# Nanobody changes at the surface of a mycobacterial STAS domain

The surface that the binder covers on this STAS domain-containing protein from Mycobacterium consists of helical segments and neighbouring loops, with hydrophobic side chains lying among polar ones. The binder is a 112-residue nanobody that reaches it mainly through two loops, CDR2 and CDR3. All structures and binding effects described here are inferred by computation rather than observed.

Target sequence: MLVVTADGELDAANALSLGKHVEGELESVSRLIVDLRGLEFFGIQGFSILHRINVMCSRHSVNWVVLAGTEVDRVLRVCDPDGGLPVANSMEAAVATVTRPPRSHLRLVTSR

Starting nanobody: EVQLVESGGGLVQAGGSLRLSCVASGITNGDLGLAWYRQPPGNERDWVATIHRSLTEYADSVKGRFTVSRDNAKNTLYLQMNSLEPEDTATYYCWDLFDFIWGQGTLVTVSS

A model of the two together, with the target as the first chain:
């Protein structure tokens, strides 16, 4: 199981880098949690990357979920009203969604 | 396969206006999420603006001067550029948020 955490801002400048990092890992994992609860900013380019991750996970048969915070929830209400992306509101729910075993963590630190 | 064709570039004096178009064909989902990027001579490609559903986002350098819009009936994205400055000189690219496809670019030159 892979956990990717992003804090700060996820914008056009760094969203593609997150997508490329995740894509590089998907051949070696079957479960992915993208923890975005620490984001202070999340925009349409961040949503575009989550949509891309959803396609890549489907293609590689990876069970995945996004852990959404306030910023991500705001954007998803407009951009994903039908709930096409898998979303969880707590780490416990996220783990249940993608099933166990023990997690490993990759952290993408974004700057302002 | 999605294809993007930009047009409307040219030479314009500083303070002038120009409207770019990006025609999308081969769209496979019902939503058209598109962005404008630009590449100044000798530099990296920089994000300019994004539109998806009811959300629009702009780079700080163009806020108040550029407006992104779209005509869903024509699958066309527009970039209205006002108060152009020599620093806006670049090749402008259209980008598909969901298929990660680039157009060929259209050159905008702003003379001082």
């Amino acid at each position: 199981m892979l956990v990717v955490t992003a804090d700060g801002e996820l914008d056009a400048a760094n969203a593609l880098s997150l997508g490329k990092h995740v894509e590089g890992e998907l051949e070696s994992v079957s479960r992915l949690i993208v923890d975005l609860r620490g984001l202070e900013f999340f925009g349409i380019q961040g949503f575009s990357i989550l949509h891309r991750i959803n396609v890549m996970c489907s293609r590689h048969s990876v069970n995945w979920v996004v852990l959404a915070g306030t910023e991500v929830d705001r954007v998803l209400r407009v951009c994903d009203p039908d709930g096409g992306l898998p979303v969880a509101n707590s780490m416990e729910a996220a783990v249940a969604t993608v099933t166990r075993p023990p997690r490993s963590h990759l952290r993408l630190v974004t700057s302002r | 396969e999605v294809q993007l064709v930009e047009s409307g570039g040219g030479l314009v004096q500083a303070g002038g206006s120009l409207r770019l178009s990006c025609v999308a064909s081969g769209i496979t989902n019902g939503d058209l999420g598109l962005a404008w990027y630009r590449q100044p001579p000798g530099n990296e490609r920089d994000w300019v603006a994004t539109i998806h559903r009811s959300l629009t986002e702009y780079a700080d350098s163009v806020k108040g001067r550029f407006t992104v819009s779209r005509d869903n009936a024509k699958n066309t994205l527009y970039l209205q550029m006002n108060s152009l400055e020599p620093e806006d000189t670049a090749t402008y690219y259209c980008w598909d948020l969901f298929d990660f496809i680039w157009g060929q670019g259209t050159l905008v030159t702003v003379s001082s």

Residues are numbered sequentially along each chain, not by an antibody scheme. Each trial changes the working design, the best one so far, and is compared with it.

## The CDR3 and CDR2 contacts

Trial 1 changes binder Leu97 to phenylalanine (Leu97Phe), and the predicted interface is worse than that of the working design. Leu97, in CDR3, packs against target Ser48 and hydrogen-bonds to it through its own backbone. The variant cannot be placed reliably on the target, possibly because a rigid ring fits poorly where the branched leucine sits.

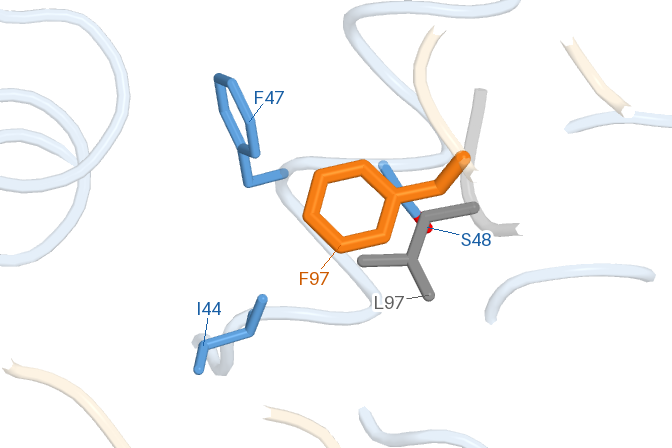
Leu97Phe near target Ile44, Phe47 and Ser48, with the old side chain gray, the new one orange and target residues blue. These views use one predicted model apiece and draw its polar contacts as dashes; the description keeps to bonds found in a majority of the models.

In trial 2, the Glu57Trp variant is impaired in predicted binding. Binder Glu57, in CDR2, lies against target Gly43 and Ile44 and hydrogen-bonds to the Ile44 backbone. Tryptophan replaces a carboxylate with a bulky ring that probably cannot make this bond, and no dependable binding position emerges.

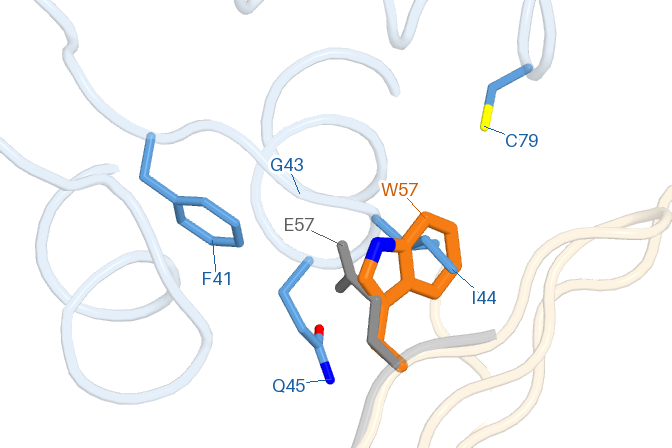
Glu57Trp laid onto the earlier pose, near target Gly43, Ile44 and Gln45.

Trial 3 combines Ala35His with Phe98Asp and gives a worse predicted binder. Binder Ala35, in CDR1, only grazes target Gln45, while Phe98, in CDR3, rests on target Phe47 and His51. The variant's placement is uncertain. Putting a charge against these rings could be costly, as could the added bulk of histidine, and the effects cannot be separated.

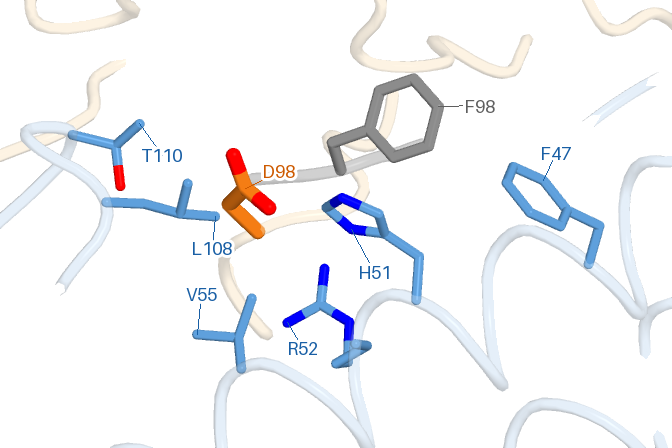
Phe98Asp near target Phe47, His51 and Arg52.

## CDR1 and the base of CDR2

Trial 4 introduces Gly33Ala, and the computed affinity is higher than that of the working design. This CDR1 position makes no lasting contact with the target as either residue, but contacts shift elsewhere. Binder His52 gains packing on target Ile44, Leu97 on target Gln45 and Phe98 on target Ser48, while Leu97 loses its backbone hydrogen bond. Alanine restricts the backbone more than glycine does and may help settle the neighbouring loops. Ala33 is carried forward.

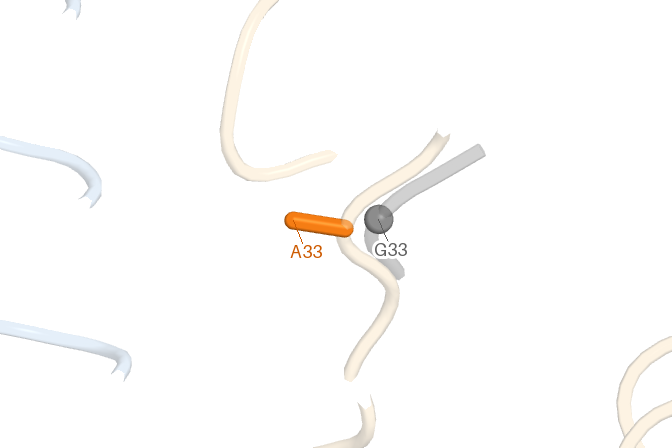
Gly33Ala, with no target residue close enough to be drawn.

For Thr50Val in trial 5, the result is a predicted loss relative to the working design. Both side chains at this CDR2 position pack against target Ile44, so the contacts do not explain the difference. Valine has nearly the shape of threonine but lacks its hydroxyl, which suggests that a polar group is useful here, close to target Gln45.

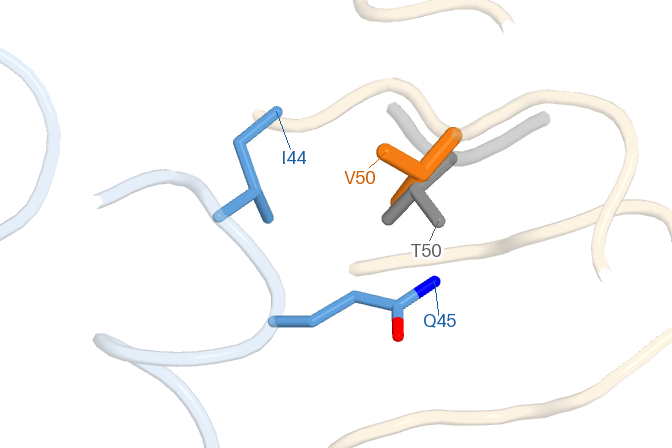
Thr50Val beside target Ile44 and Gln45.

## The CDR2 tip and the CDR3 patch

The binder bearing Ser54Tyr, in trial 6, is predicted to engage the target far less tightly. Binder Ser54 only brushes target Val78, and the tyrosine variant finds no convincing position. A large ring may crowd the interface or disturb the CDR2 turn.

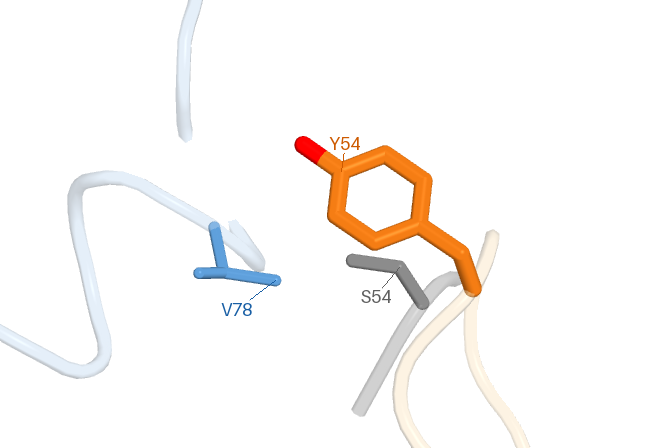
Ser54Tyr beside target Val78.

With Leu97Tyr in trial 7, the interface is likely far worse. Binder Leu97 now packs against target Ile44, Gln45 and Ser48, whereas the variant has no reliable placement. Together with the phenylalanine result, this suggests that the site accommodates aromatic rings poorly.

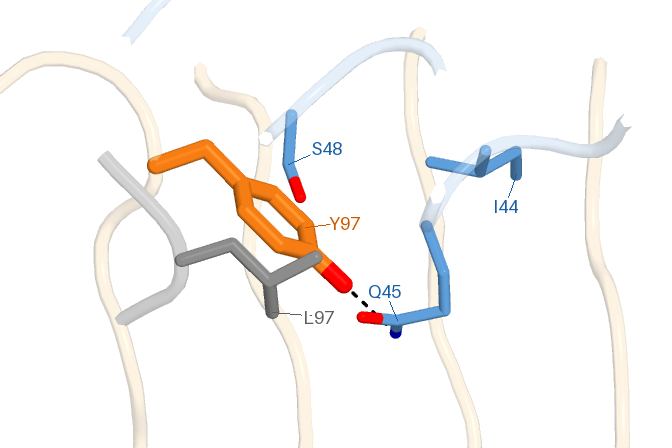
Leu97Tyr near target Ile44, Gln45 and Ser48.

In trial 8, the variant with Arg53Met and Ser54Met is severely impaired in predicted binding. Binder Arg53 lies against target Cys79 and Pro81, with Ser54 at the margin of target Val78. The modelled complex becomes uncertain. Two polar residues at the loop tip turn hydrophobic at once, so neither change can be singled out.

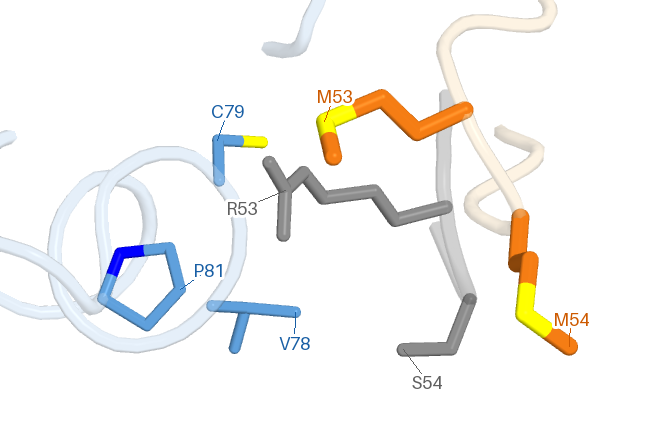
Arg53Met and Ser54Met near target Val78, Cys79 and Pro81.

Trial 9, Glu57Tyr, yields a much worse predicted binder. The glutamate's packing on target Gly43 and Ile44 and its hydrogen bond give way to an unresolved arrangement. Tyrosine can form hydrogen bonds, but its hydroxyl sits at the end of a rigid ring and is probably a poor substitute for the carboxylate.

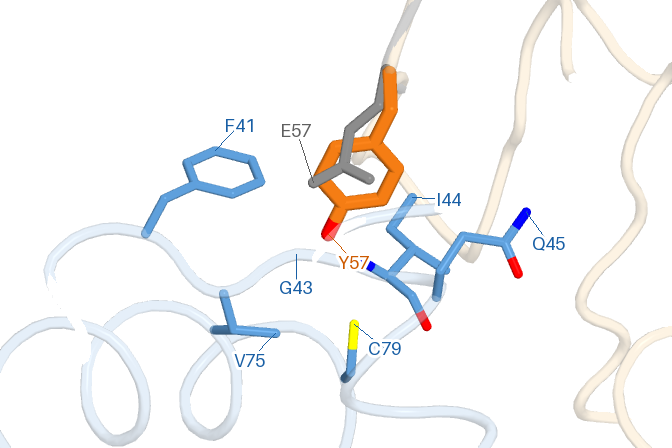
Glu57Tyr laid onto the earlier pose, near target Gly43, Ile44 and Gln45.

Trial 10 pairs Leu55Ala with Phe98Leu, and the computed affinity is far lower. Binder Leu55 packs on target Ile44, and Phe98 covers target Phe47, Ser48 and His51. The variant cannot be positioned with confidence. Both changes remove hydrophobic surface, in different loops, and either or both may be responsible.

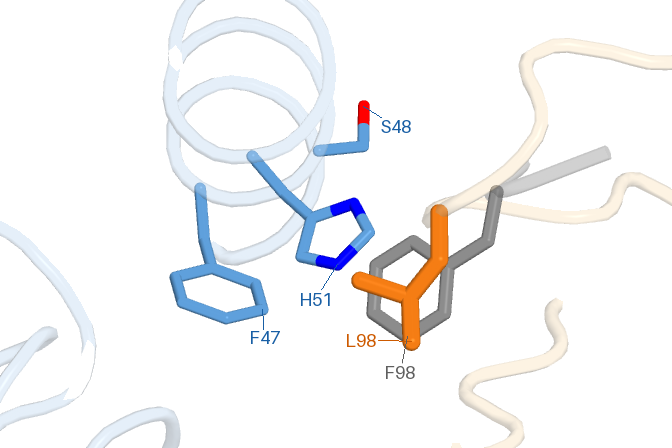
Phe98Leu near target Phe47, Ser48 and His51.

For Phe98Met in trial 11, the prediction is a loss relative to the working design. Methionine still packs against target Phe47 and His51 but no longer against Ser48. A flexible chain seems to cover this patch less well than a flat aromatic ring does.

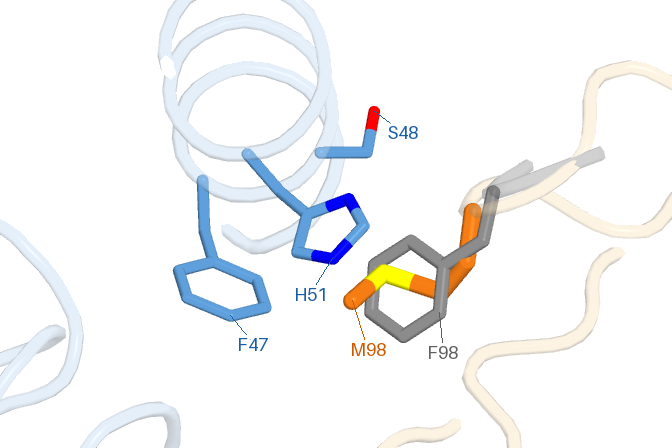
Phe98Met near target Phe47, Ser48 and His51.

## Around target Ile44 and the edge of CDR3

The binder bearing Thr50Ser and Phe100Asn, in trial 12, is expected to engage the target more tightly. Binder Ser50 packs on target Ile44 as threonine did and, unlike valine, retains a hydroxyl. In CDR3, Phe100 packs on target Leu16 and Arg52, whereas Asn100 makes no persistent contact. Losing contacts does not explain a gain, and neither change can be credited alone. Both enter the working design.

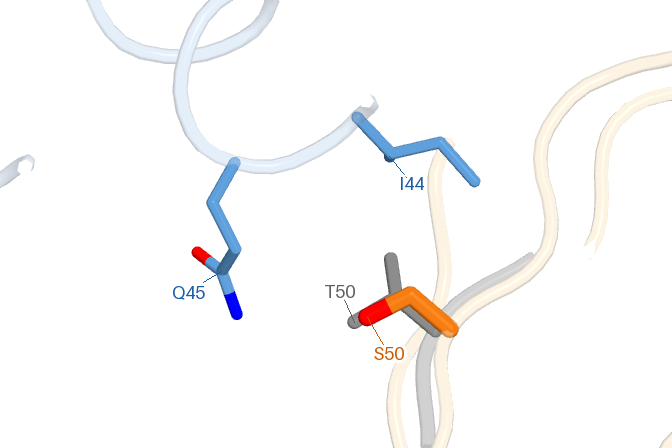
Thr50Ser beside target Ile44 and Gln45.

With Leu55Tyr in trial 13, the predicted interface is far worse. Binder Leu55 sits against target Ile44 and Val75, an aliphatic pairing that suits leucine. No trustworthy complex emerges with tyrosine, which may be too long and too polar at its tip.

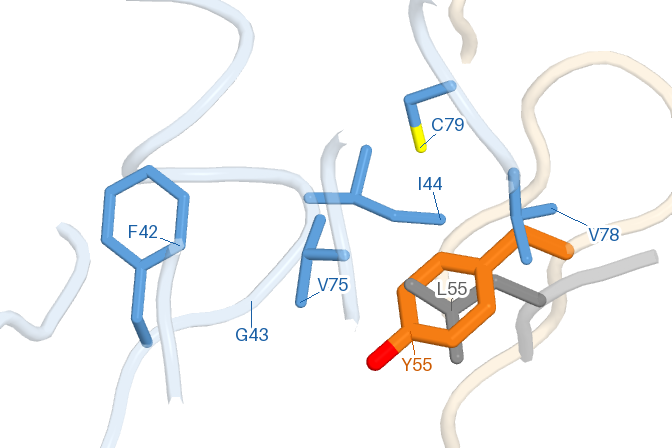
Leu55Tyr near target Ile44, Val75, Val78 and Cys79.

In trial 14, the variant with Leu97Glu and Asn100Phe is impaired in predicted binding. Where binder Leu97 packs against target Ile44, Gln45 and Ser48, glutamate only skims the last two. The restored Phe100 packs on target Arg52. A charge at position 97 may be unfavorable, but the return of phenylalanine could also contribute.

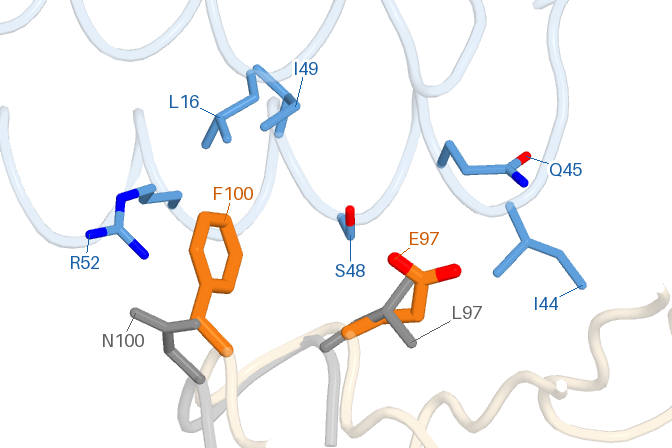
Leu97Glu and Asn100Phe near target Ile44, Gln45, Ser48 and Arg52.

Trial 15, Leu55His, gives a far worse predicted binder. Leucine's packing on target Ile44 and Val75 is replaced by an uncertain placement. Histidine is smaller than tyrosine, so the two results suggest that a polar ring, and not size alone, is the difficulty on this hydrophobic patch.

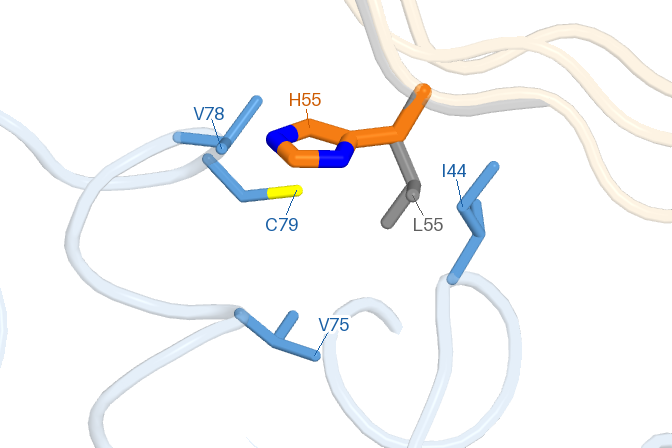
Leu55His laid onto the earlier pose, near target Ile44, Val75, Val78 and Cys79.

## The surroundings of target Gln45 and Gly43

Trial 16 introduces Trp95Phe, and the computed affinity is higher. Binder Trp95, in CDR3, is only marginally in contact with target Gln45, and Phe95 has no consistent contact. Binder Leu97 also ceases to pack closely on target Gln45 and Ser48. These contacts do not account for the gain, although a smaller ring may let the loop sit more comfortably. Phe95 joins the working design.

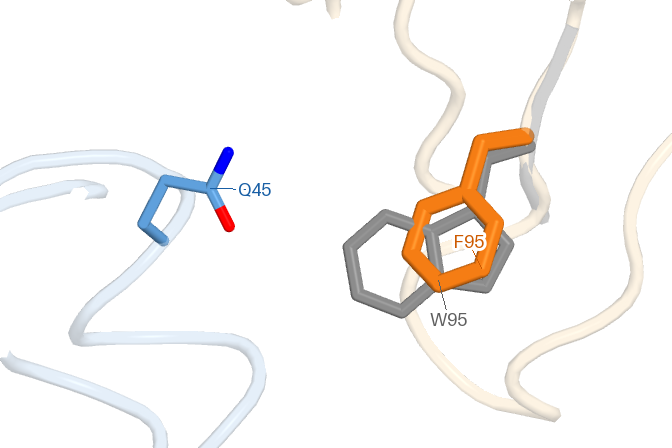
Trp95Phe near target Gln45.

For Leu97His in trial 17, the result is a large predicted loss. Binder Leu97 by now touches target Ile44, Gln45 and Ser48 only lightly, while histidine packs against Gln45 and Ser48. Closer contact is thus no guarantee of a better design. As with phenylalanine and tyrosine, the ring's shape may be a poor fit.

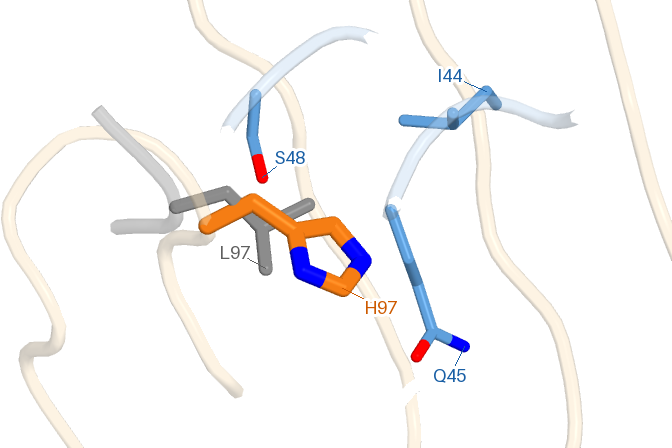
Leu97His near target Ile44, Gln45 and Ser48.

The binder bearing Glu57Ser, in trial 18, is predicted to engage the target far less tightly, and its position is poorly defined. Serine is probably too short to reach the target Ile44 backbone as glutamate does. Excess bulk therefore cannot explain every loss at position 57.

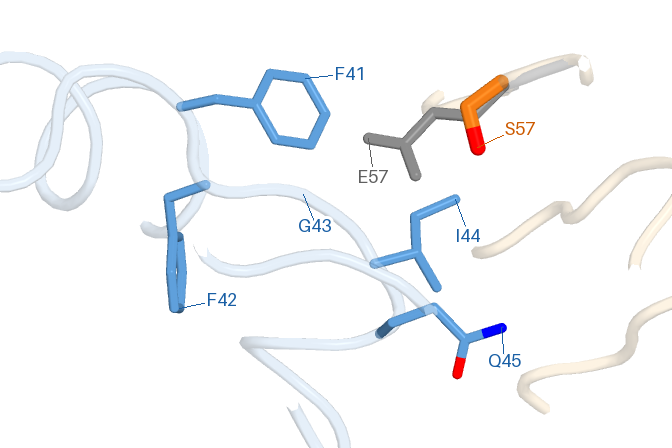
Glu57Ser laid onto the earlier pose, near target Gly43, Ile44 and Gln45.

With Glu57Phe in trial 19, the interface is likely far worse. The binder adopts a different pose, in which Phe57 packs on target Val4, Ala6, Leu18 and His21 instead of Gly43 and Ile44. Phenylalanine's side chain cannot form the glutamate's hydrogen bond, which again suggests that this bond helps hold the binder in place.

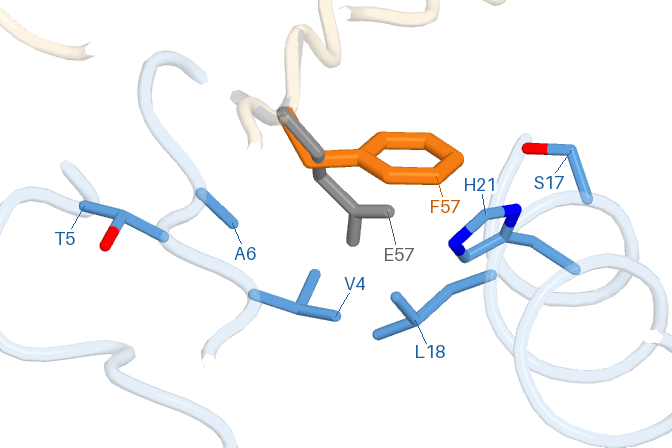
Glu57Phe with the old binder laid onto the new pose, near target Val4, Ala6, Leu18 and His21.

## The complete interface

The best design overall is the one from trial 16, carrying Gly33Ala, Thr50Ser, Trp95Phe and Phe100Asn. Its predicted binding is far better than that of the starting nanobody, and its interface is modelled with moderate confidence.

Final nanobody: EVQLVESGGGLVQAGGSLRLSCVASGITNGDLALAWYRQPPGNERDWVASIHRSLTEYADSVKGRFTVSRDNAKNTLYLQMNSLEPEDTATYYCFDLFDNIWGQGTLVTVSS

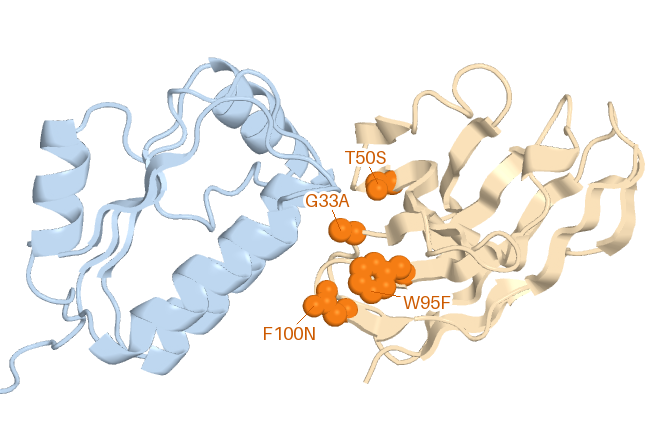
The final complex, with the target pale blue, the binder pale orange and the side chains that differ from the start as orange spheres.

The predictions favor a binder that surrounds target Ile44, using binder Ser50, His52, Leu55 and Glu57. Position 57 is best served by glutamate, which reaches the Ile44 backbone. Position 55 calls for an aliphatic side chain against target Ile44 and Val75, and position 50 appears to suit a small residue with a hydroxyl. Position 98 favors an aromatic ring over target Phe47, Ser48 and His51.

Further contacts come from binder Arg53, which packs on target Val78, Cys79 and Pro81 and hydrogen-bonds to the Cys79 backbone, and from His52, which also meets target Phe47 and Cys79. In the framework, binder Tyr37 hydrogen-bonds to target Gln45 and Trp47 rests on target Ala12. None of these four residues is tested by a single change.

The predictions argue against rings at binder positions 55 and 97, large residues at 54, and any of the tested replacements for Glu57 or Phe98. They favor keeping the central contacts and making modest adjustments around them, such as alanine at 33 and phenylalanine at 95, even where the new side chain has no steady contact with the target.